# Side-chain replacements in a nanobody designed against Providencia excisionase

The target is excisionase from Providencia: MTLDNAYMTTKDVCEHLRISSRTLDRRRKRAVLPFPEPDCSYQGSENRWFKYKVLEWQTKDSELSKASRK

The starting nanobody, numbered sequentially along its chain, is: QVQLQESGGGLVQAGGSLRLSCAASGRTPSIKVTGWFRQAPGKEREFVAAIFLSVPLTNYADSVKGRFTISRDNAKNTVYLQMNSLKPEDTAVYYCAADPSFEPLDNLAYWGQGTQVTVSS

A model of the two together, with the target as the first chain:
């Protein structure tokens, strides 16, 4: 098993999800399926997330979006 | 119109377990999500766990993942939070909350009064 310890910056997350940073901020503040907290804050206060957490959240968000459209 | 009642809080030693219950009464026909939140003194309220109606989806805060389990008994209109391997940092007032939408933005429509959980070292 290859360890997935790659980080995604805010820019990487926004590009991956095809959303603005403002939309990402709203997703971080959602009450019951918030975007995960950063795994690393580093010099200059840049947020970073492990990629697997972003993907896990994305899967759950997709399932919820399908349910809300029915 | 919807009333939520938490129970099961109390004092427990670190490493112990508690099960919280959230019983819903009144007009419950359209609740889509029920969640647990907690607030420790001097801190902001934080998300703990959620369970969604008619979607096989649960979500947990990272701090409780693997230790807490949310479940539901539809016949009793009751949602449970099983809390295992409790730590002193889990000490807080725990609130049950519910909403008629799958994606409440910044607050849920219905809240219980809260139940105290205290974990001693």
């Amino acid at each position: 098993m290859t360890l997935d310890n790659a980080y995604m910056t805010t820019k990487d997350v926004c590009e991956h999800l095809r959303i603005s940073s403002r939309t990402l901020d709203r997703r971080r503040k959602r009450a019951v399926l918030p975007f995960p907290e950063p795994d690393c804050s580093y010099q200059g206060s840049e947020n970073r997330w492990f990629k697997y957490k972003v993907l896990e959240w994305q899967t759950k968000d997709s399932e919820l979006s399908k349910a809300s459209r029915k | 119109q919807v009333q939520l009642q938490e129970s099961g809080g109390g004092l427990v030693q670190a490493g112990g377990s508690l099960r919280l219950s959230c019983a819903a009464s009144g007009r419950t026909p359209s609740i889509k999500v029920t969640g647990w939140f907690r607030q420790a003194p001097g801190k902001e309220r934080e998300f703990v766990a959620a369970i969604f109606l008619s979607v096989p989806l649960t979500n947990y805060a990272d701090s409780v993942k693997g230790r807490f389990t949310i479940s539901r008994d539809n016949a009793k209109n009751t949602v449970y939070l099983q809390m295992n391997s409790l730590k002193p940092e889990d000490t807080a007032v725990y609130y049950c909350a519910a909403d008629p939408s799958f994606e409440p933005l910044d607050n849920l429509a219905y809240w219980g009064q809260g139940t105290q959980v205290t974990v001693s070292s």

The structures and binding effects described here, however plausible, are computed predictions rather than measurements.

## 1. Phe52Met + Phe102Tyr

Adding Phe52Met + Phe102Tyr to the binder should make binding much weaker than in the starting design, which remains the template, the best design so far. In CDR2, Phe52 packs against target Val32 and Leu64, while Phe102 in CDR3 covers the helical target residues Leu64, Ala67 and Ser68. The variant has no reliable docked structure. Exchanging one ring for a flexible chain and adding a hydroxyl to the other may disturb this largely nonpolar surface.

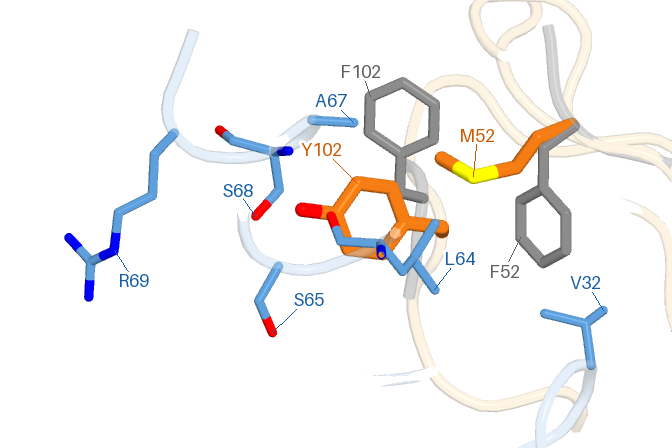
Phe52Met + Phe102Tyr overlaid on the template complex near target Val32, Leu64, Ala67 and Ser68, with old side chains gray, new ones orange and target residues blue. In every panel, a dashed line is a polar contact in that particular model; the text follows the consensus of the predictions, so the two can differ.

## 2. Asn59Lys + Phe102Leu

Asn59Lys + Phe102Leu likely makes the nanobody a far looser binder, and the template is kept. Asn59 in CDR2 hydrogen-bonds to the target's Val32 backbone and Lys60, and rests against Leu33. The variant cannot be placed with confidence. Leucine keeps position 102 hydrophobic, whereas lysine cannot accept a hydrogen bond and would bring positive charge near target Lys60, making it the likelier cause.

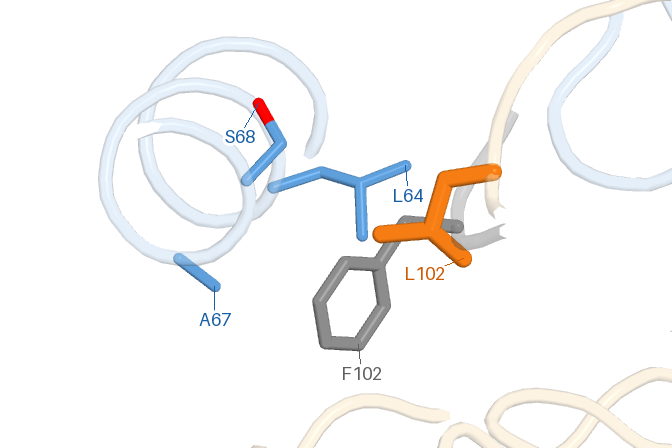
Phe102Leu superimposed on the template complex beside target Leu64, Ala67 and Ser68.

## 3. Leu57Asn + Glu103Lys

Owing to Leu57Asn + Glu103Lys, the modelled complex weakens sharply, and the pair is discarded. Leu57 in CDR2 lies against target Lys60 and Leu64. Glu103 in CDR3 forms a salt bridge with target Arg30 but also sits near the like-charged Asp61. No dependable binding mode emerges. Asparagine probably sacrifices nonpolar packing, while the effect of reversing a charge between two opposite charges is unclear.

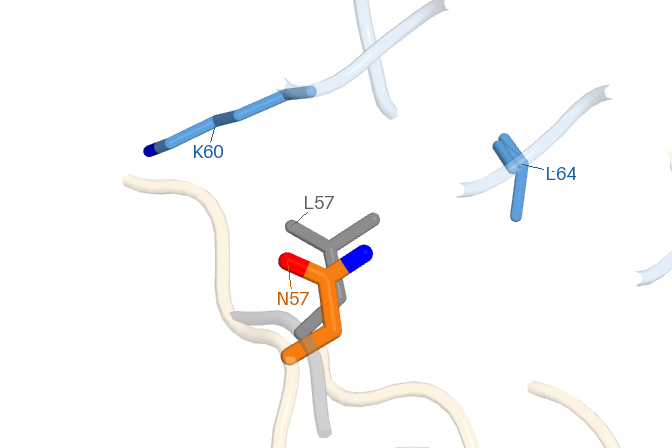
Leu57Asn overlaid on the template complex beside target Lys60 and Leu64.

## 4. Phe52Tyr + Phe102Ile

In the Phe52Tyr + Phe102Ile variant, the predicted bond with the target is weaker than in the template, which stands. Tyr52 preserves the packing against target Val32 and Leu64. Ile102 still meets target Ala67 and Ser68 but no longer reaches Leu64. That loss may matter, although the added hydroxyl at position 52 could equally be responsible.

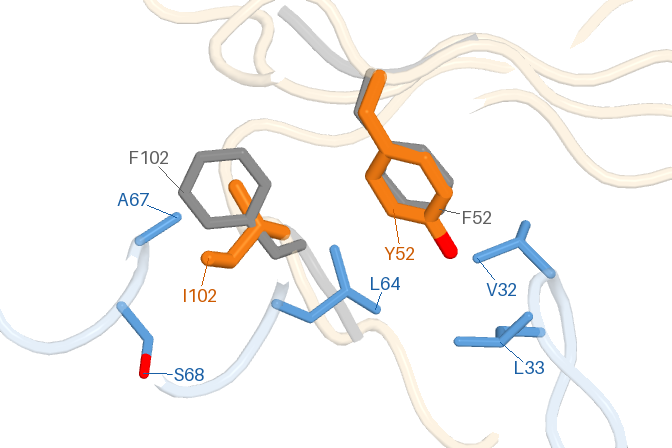
Phe52Tyr + Phe102Ile with target Val32, Leu64, Ala67 and Ser68.

## 5. Phe52Pro + Glu103Ser

Introducing Phe52Pro + Glu103Ser should weaken binding greatly, so neither replacement is retained. The variant's position on the target is uncertain. Proline removes the ring that spans target Val32 and Leu64 and may distort CDR2, while serine cannot maintain the salt bridge to target Arg30.

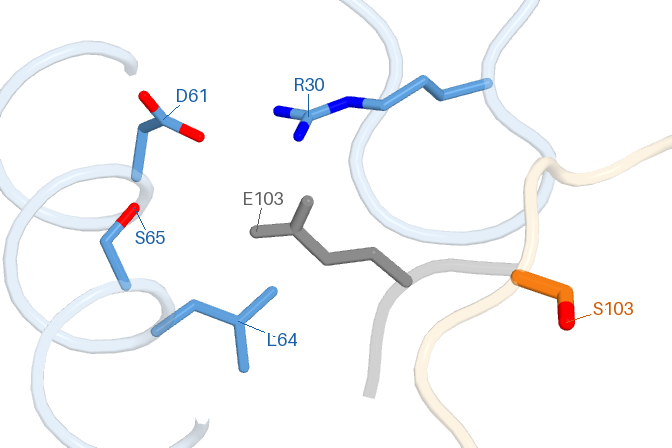
Glu103Ser superimposed on the template complex among target Arg30, Asp61, Leu64 and Ser65.

## 6. Phe52Val + Leu108Ile

Phe52Val + Leu108Ile likely yields a much looser binder, leaving the template unchanged. Phe52 and the CDR3 residue Leu108 both pack against Val32 in the target's loop, and no convincing complex is obtained without them. Both new residues are hydrophobic, so the difficulty is presumably one of shape: valine is short, and isoleucine branches closer to the backbone than leucine.

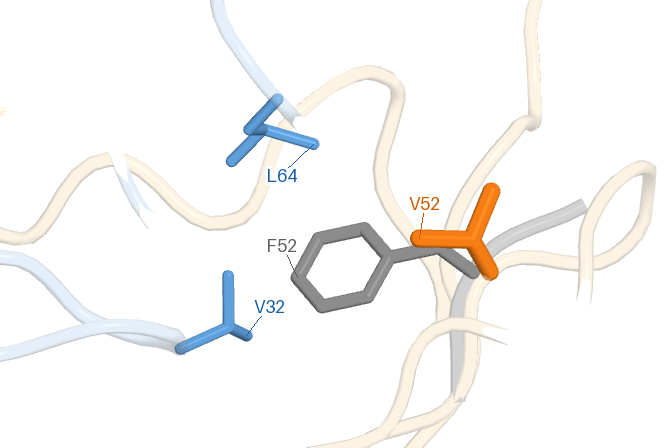
Phe52Val overlaid on the template complex beside target Val32 and Leu64.

## 7. Val33Ser + Phe102Asn

With Val33Ser + Phe102Asn, the computed complex weakens, and the template again stands. Val33 in CDR1 is another partner of target Val32, while Phe102 lies on the helix bearing target Leu64. The new contacts cannot be established, but small polar groups would plausibly cover both nonpolar patches less well.

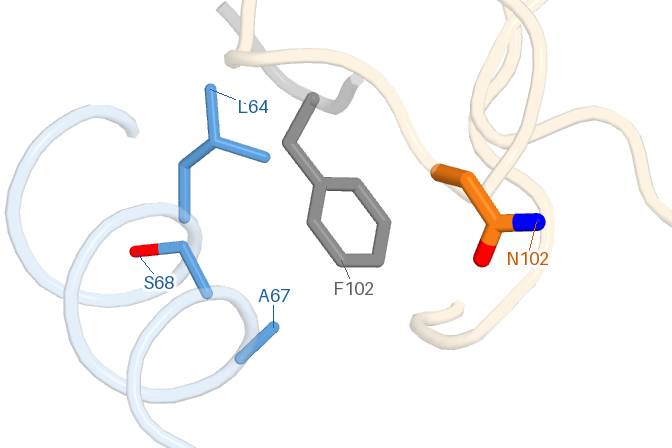
Phe102Asn superimposed on the template complex near target Leu64, Ala67 and Ser68.

## 8. Ala50Tyr + Leu105Tyr

The Ala50Tyr + Leu105Tyr variant is predicted to hold the target far more weakly than the template and is set aside. Ala50 in CDR2 packs against target Val32, and Leu105 in CDR3 makes a backbone-to-backbone hydrogen bond with target Ala31. Docking is unreliable in the variant. A backbone bond can survive a change of side chain, but a large ring in place of alanine may leave Val32 no room.

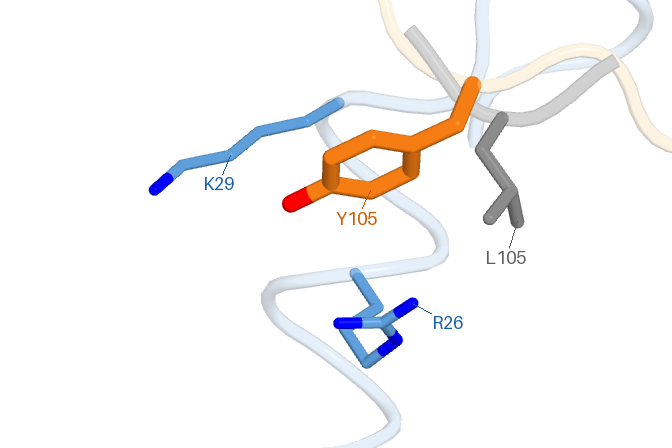
Leu105Tyr with target Arg26 and Lys29.

## 9. Phe102Leu + Leu105Tyr

Adding Phe102Leu + Leu105Tyr should make binding tighter, and this variant becomes the template. Leu102 retains target Leu64 and Ala67 while giving up Ser68. Tyr105 keeps the backbone bond to target Ala31 and adds packing against Arg30, whose long side chain suits an aromatic neighbour. Neither replacement can be credited alone, but their success together points to Asn59Lys and Ala50Tyr as the harmful changes in rounds 2 and 8.

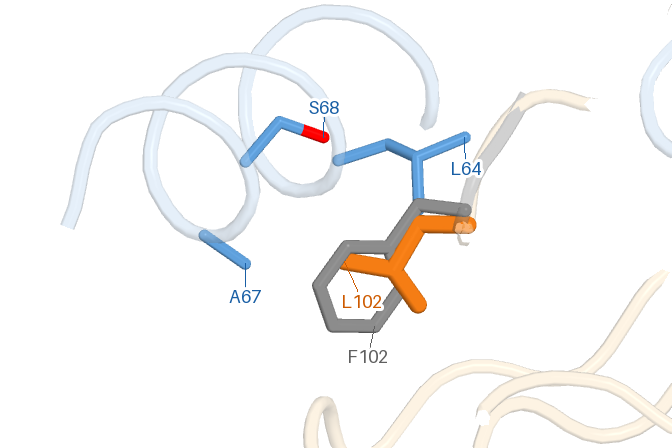
Phe102Leu beside target Leu64, Ala67 and Ser68.

## 10. Phe52Gln + Val55Pro

Relative to the new template, Phe52Gln + Val55Pro likely makes a far looser binder and is not adopted. Val55 in CDR2 only grazes target Ala67, whereas Phe52 engages Val32 and Leu64. The variant has no trustworthy placement. Glutamine probably suits that hydrophobic pair poorly, and proline may also reshape the binder's loop.

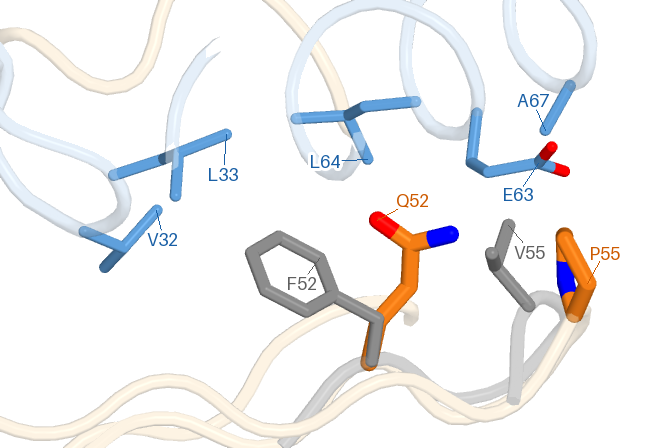
Phe52Gln + Val55Pro overlaid on the template complex near target Val32, Leu64 and Ala67.

## 11. Tyr105Met + Leu108Ile

Owing to Tyr105Met + Leu108Ile, the predicted complex weakens, and the round 9 template is kept. Met105 reproduces both the packing on target Arg30 and the backbone bond to Ala31. Ile108, however, rests against target Ala31 instead of Val32. Losing the Val32 contact is a reasonable explanation, though methionine may contribute.

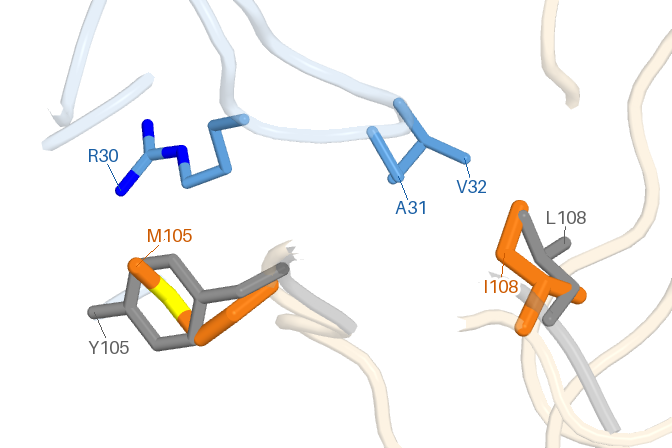
Tyr105Met + Leu108Ile with target Arg30, Ala31 and Val32.

## 12. Val33Ala + Thr58Val

In the Val33Ala + Thr58Val variant, the modelled bond with the target is much weaker, so the template stays. No bound arrangement is well supported. Alanine would shorten the reach of position 33 toward target Val32. Thr58 in CDR2 bonds to target Lys60 through its backbone, so any harm from valine is probably indirect.

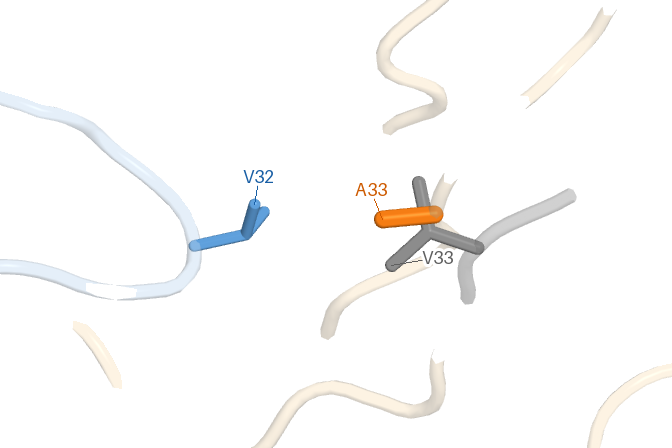
Val33Ala beside target Val32.

## 13. Phe52Tyr + Asn59His

Adding Phe52Tyr + Asn59His should loosen binding considerably, and the pair is dropped. The variant does not dock reliably, although Tyr52 kept its packing in round 4. Suspicion therefore falls more on histidine, whose ring may not reproduce the hydrogen bonds of Asn59 to the target's Val32 backbone and Lys60.

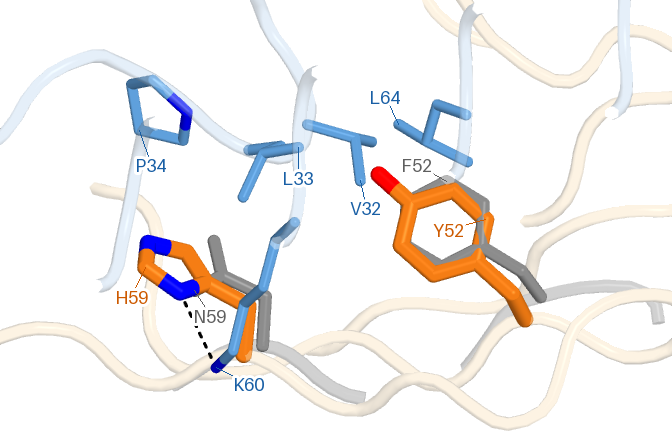
Phe52Tyr + Asn59His among target Val32, Leu33, Lys60 and Leu64.

## 14. Glu103Arg + Tyr105Glu

Glu103Arg + Tyr105Glu likely makes the nanobody a tighter binder, and the variant becomes the template. In the round 9 design, Glu103 packs against target Leu64 and sits near Asp61, with no salt bridge to Arg30. Arg103 turns the like-charge encounter with Asp61 into a salt bridge and packs against both Leu64 and Ser65, although it approaches the positive target residues Arg27 and Arg30. Glu105 loses the packing on Arg30 but keeps the backbone bond to Ala31. Elsewhere, binder Leu108 gains target Ala31, and binder Leu102 loses Leu64.

The new salt bridge is a plausible source of the gain, with Glu105 perhaps offsetting the nearby positive charge, but neither replacement is isolated. Lys103 in round 3 differs in both side chain and accompanying replacement.

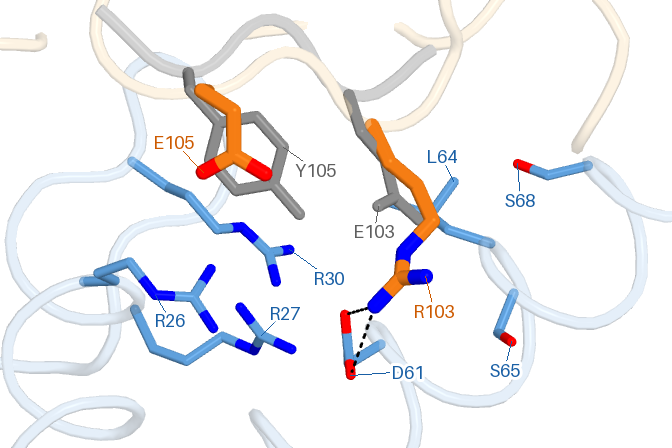
Glu103Arg + Tyr105Glu among target Arg27, Arg30, Asp61, Leu64 and Ser65.

## 15. Ala50Ile + Val55Trp

Under Ala50Ile + Val55Trp, the computed complex weakens markedly, and the round 14 template stands. Ala50 sits against target Val32, while Val55 lightly brushes Leu64 and Ala67. The variant's contacts remain unresolved. As in round 8, enlarging position 50 may crowd Val32, though the bulky tryptophan could also obstruct the target's helix.

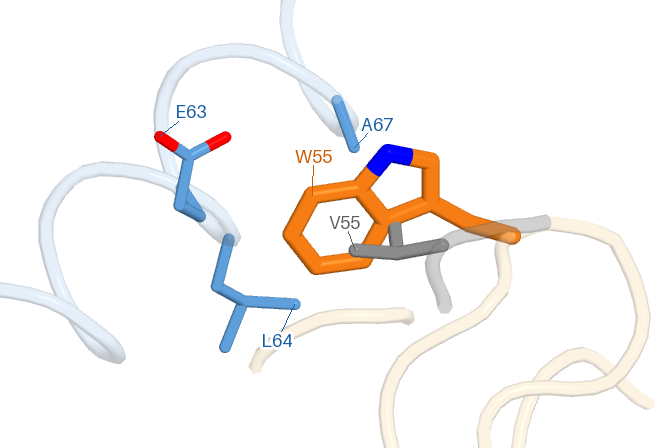
Val55Trp near target Glu63, Leu64 and Ala67.

## 16. Asn59Ile + Asp106Phe

For Asn59Ile + Asp106Phe, the expected bond with the target is far weaker than in the template, which is retained. Ile59 still packs against target Leu33 but forfeits the hydrogen bonds to Val32 and Lys60. In CDR3, Asp106 only skims target Lys29, Arg30 and Ala31, whereas Phe106 packs against Arg26 and Lys29.

The disturbance spreads: binder Ala50, Thr58 and Leu108 lose their contacts with target Val32, Lys60 and Ala31, respectively, and binder Lys65 nears the like-charged Lys60. This suggests that Asn59 helps align the interface, although removing an acid from beside basic target residues may also be costly.

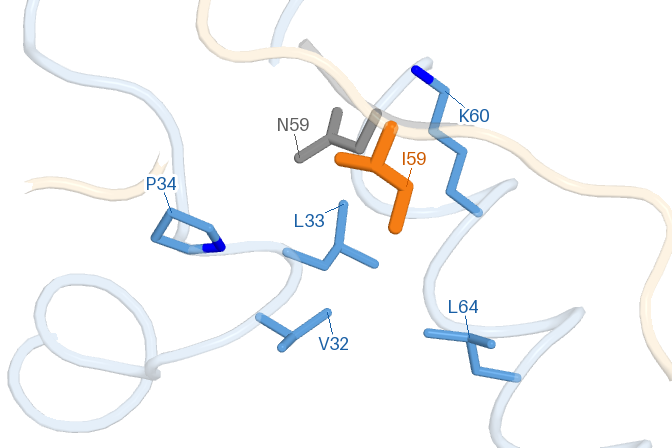
Asn59Ile with target Val32, Leu33, Pro34 and Lys60.

## 17. Val33Arg + Glu105Asp

Introducing Val33Arg + Glu105Asp should make binding much weaker, so the template is unchanged. No credible complex is obtained. Arginine places a long, charged chain where Val33 meets target Val32. Aspartate is the milder change, since the backbone bond from position 105 to target Ala31 persists with several side chains, but it cannot be excluded.

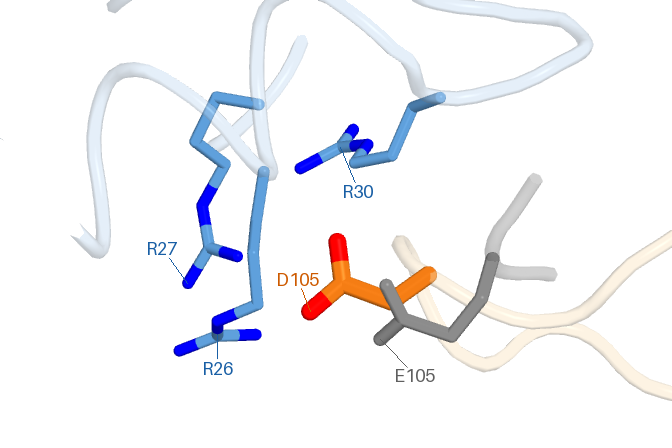
Glu105Asp superimposed on the template complex near target Arg26, Arg27 and Arg30.

## 18. Leu102Lys + Asn107Asp

Leu102Lys + Asn107Asp likely produces a far looser binder and is not carried forward. Leu102 packs against target Ala67, whereas Lys102 makes only glancing contact with Leu64, Ala67, Ser68 and Lys70. Position 107 in CDR3 remains at the fringe of target Ala31, but binder Glu105 loses its backbone bond to that residue. The added charges may displace CDR3.

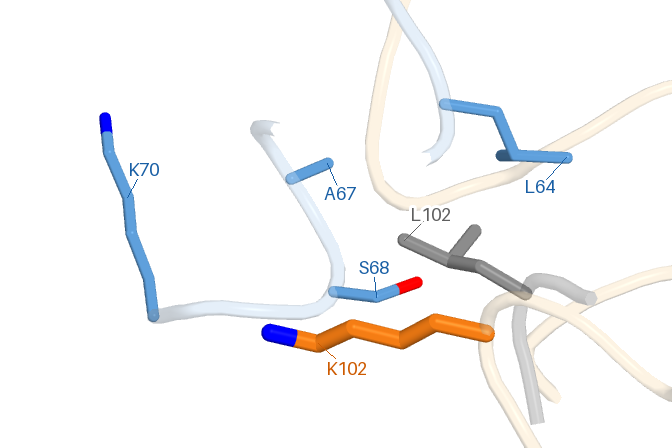
Leu102Lys beside target Leu64, Ala67, Ser68 and Lys70.

## What the target asks of a binder

The best design comes from round 14, carries Phe102Leu + Glu103Arg + Leu105Glu relative to the start, and has the sequence: QVQLQESGGGLVQAGGSLRLSCAASGRTPSIKVTGWFRQAPGKEREFVAAIFLSVPLTNYADSVKGRFTISRDNAKNTVYLQMNSLKPEDTAVYYCAADPSLRPEDNLAYWGQGTQVTVSS

It is predicted to bind far better than the starting nanobody, with moderate confidence in the modelled interface.

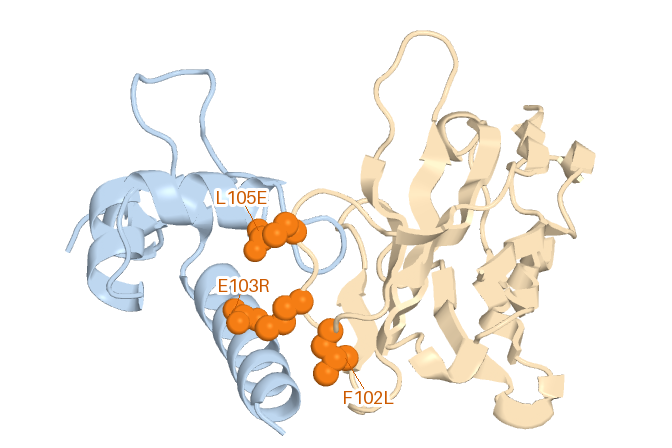
The whole final complex, with the target pale blue, the binder pale orange and side chains that differ from the start as orange spheres.

The predictions favor a close-fitting nonpolar enclosure for target Val32, formed by binder Val33, Phe47, Ala50, Phe52, Pro104 and Leu108, with framework Phe37 against the neighbouring target Ala31. They also favor Leu57 against target Lys60 and Leu64, and the amide of Asn59 linking the target's loop to Lys60. Framework Asp62 and Lys65 supply salt bridges to target Lys53 and Glu56, though neither is varied here.

The predicted gains lie in CDR3: leucine at 102 against target Ala67, and arginine at 103 facing target Asp61, combined with glutamate at 105. Position 105 accepts varied side chains while keeping its backbone bond to target Ala31. Because all replacements come in pairs, individual preferences remain inferences, but the predictions argue against replacing Val33, Phe52 or Asn59, enlarging Ala50, changing Leu108 to isoleucine, or making position 57 or 102 polar.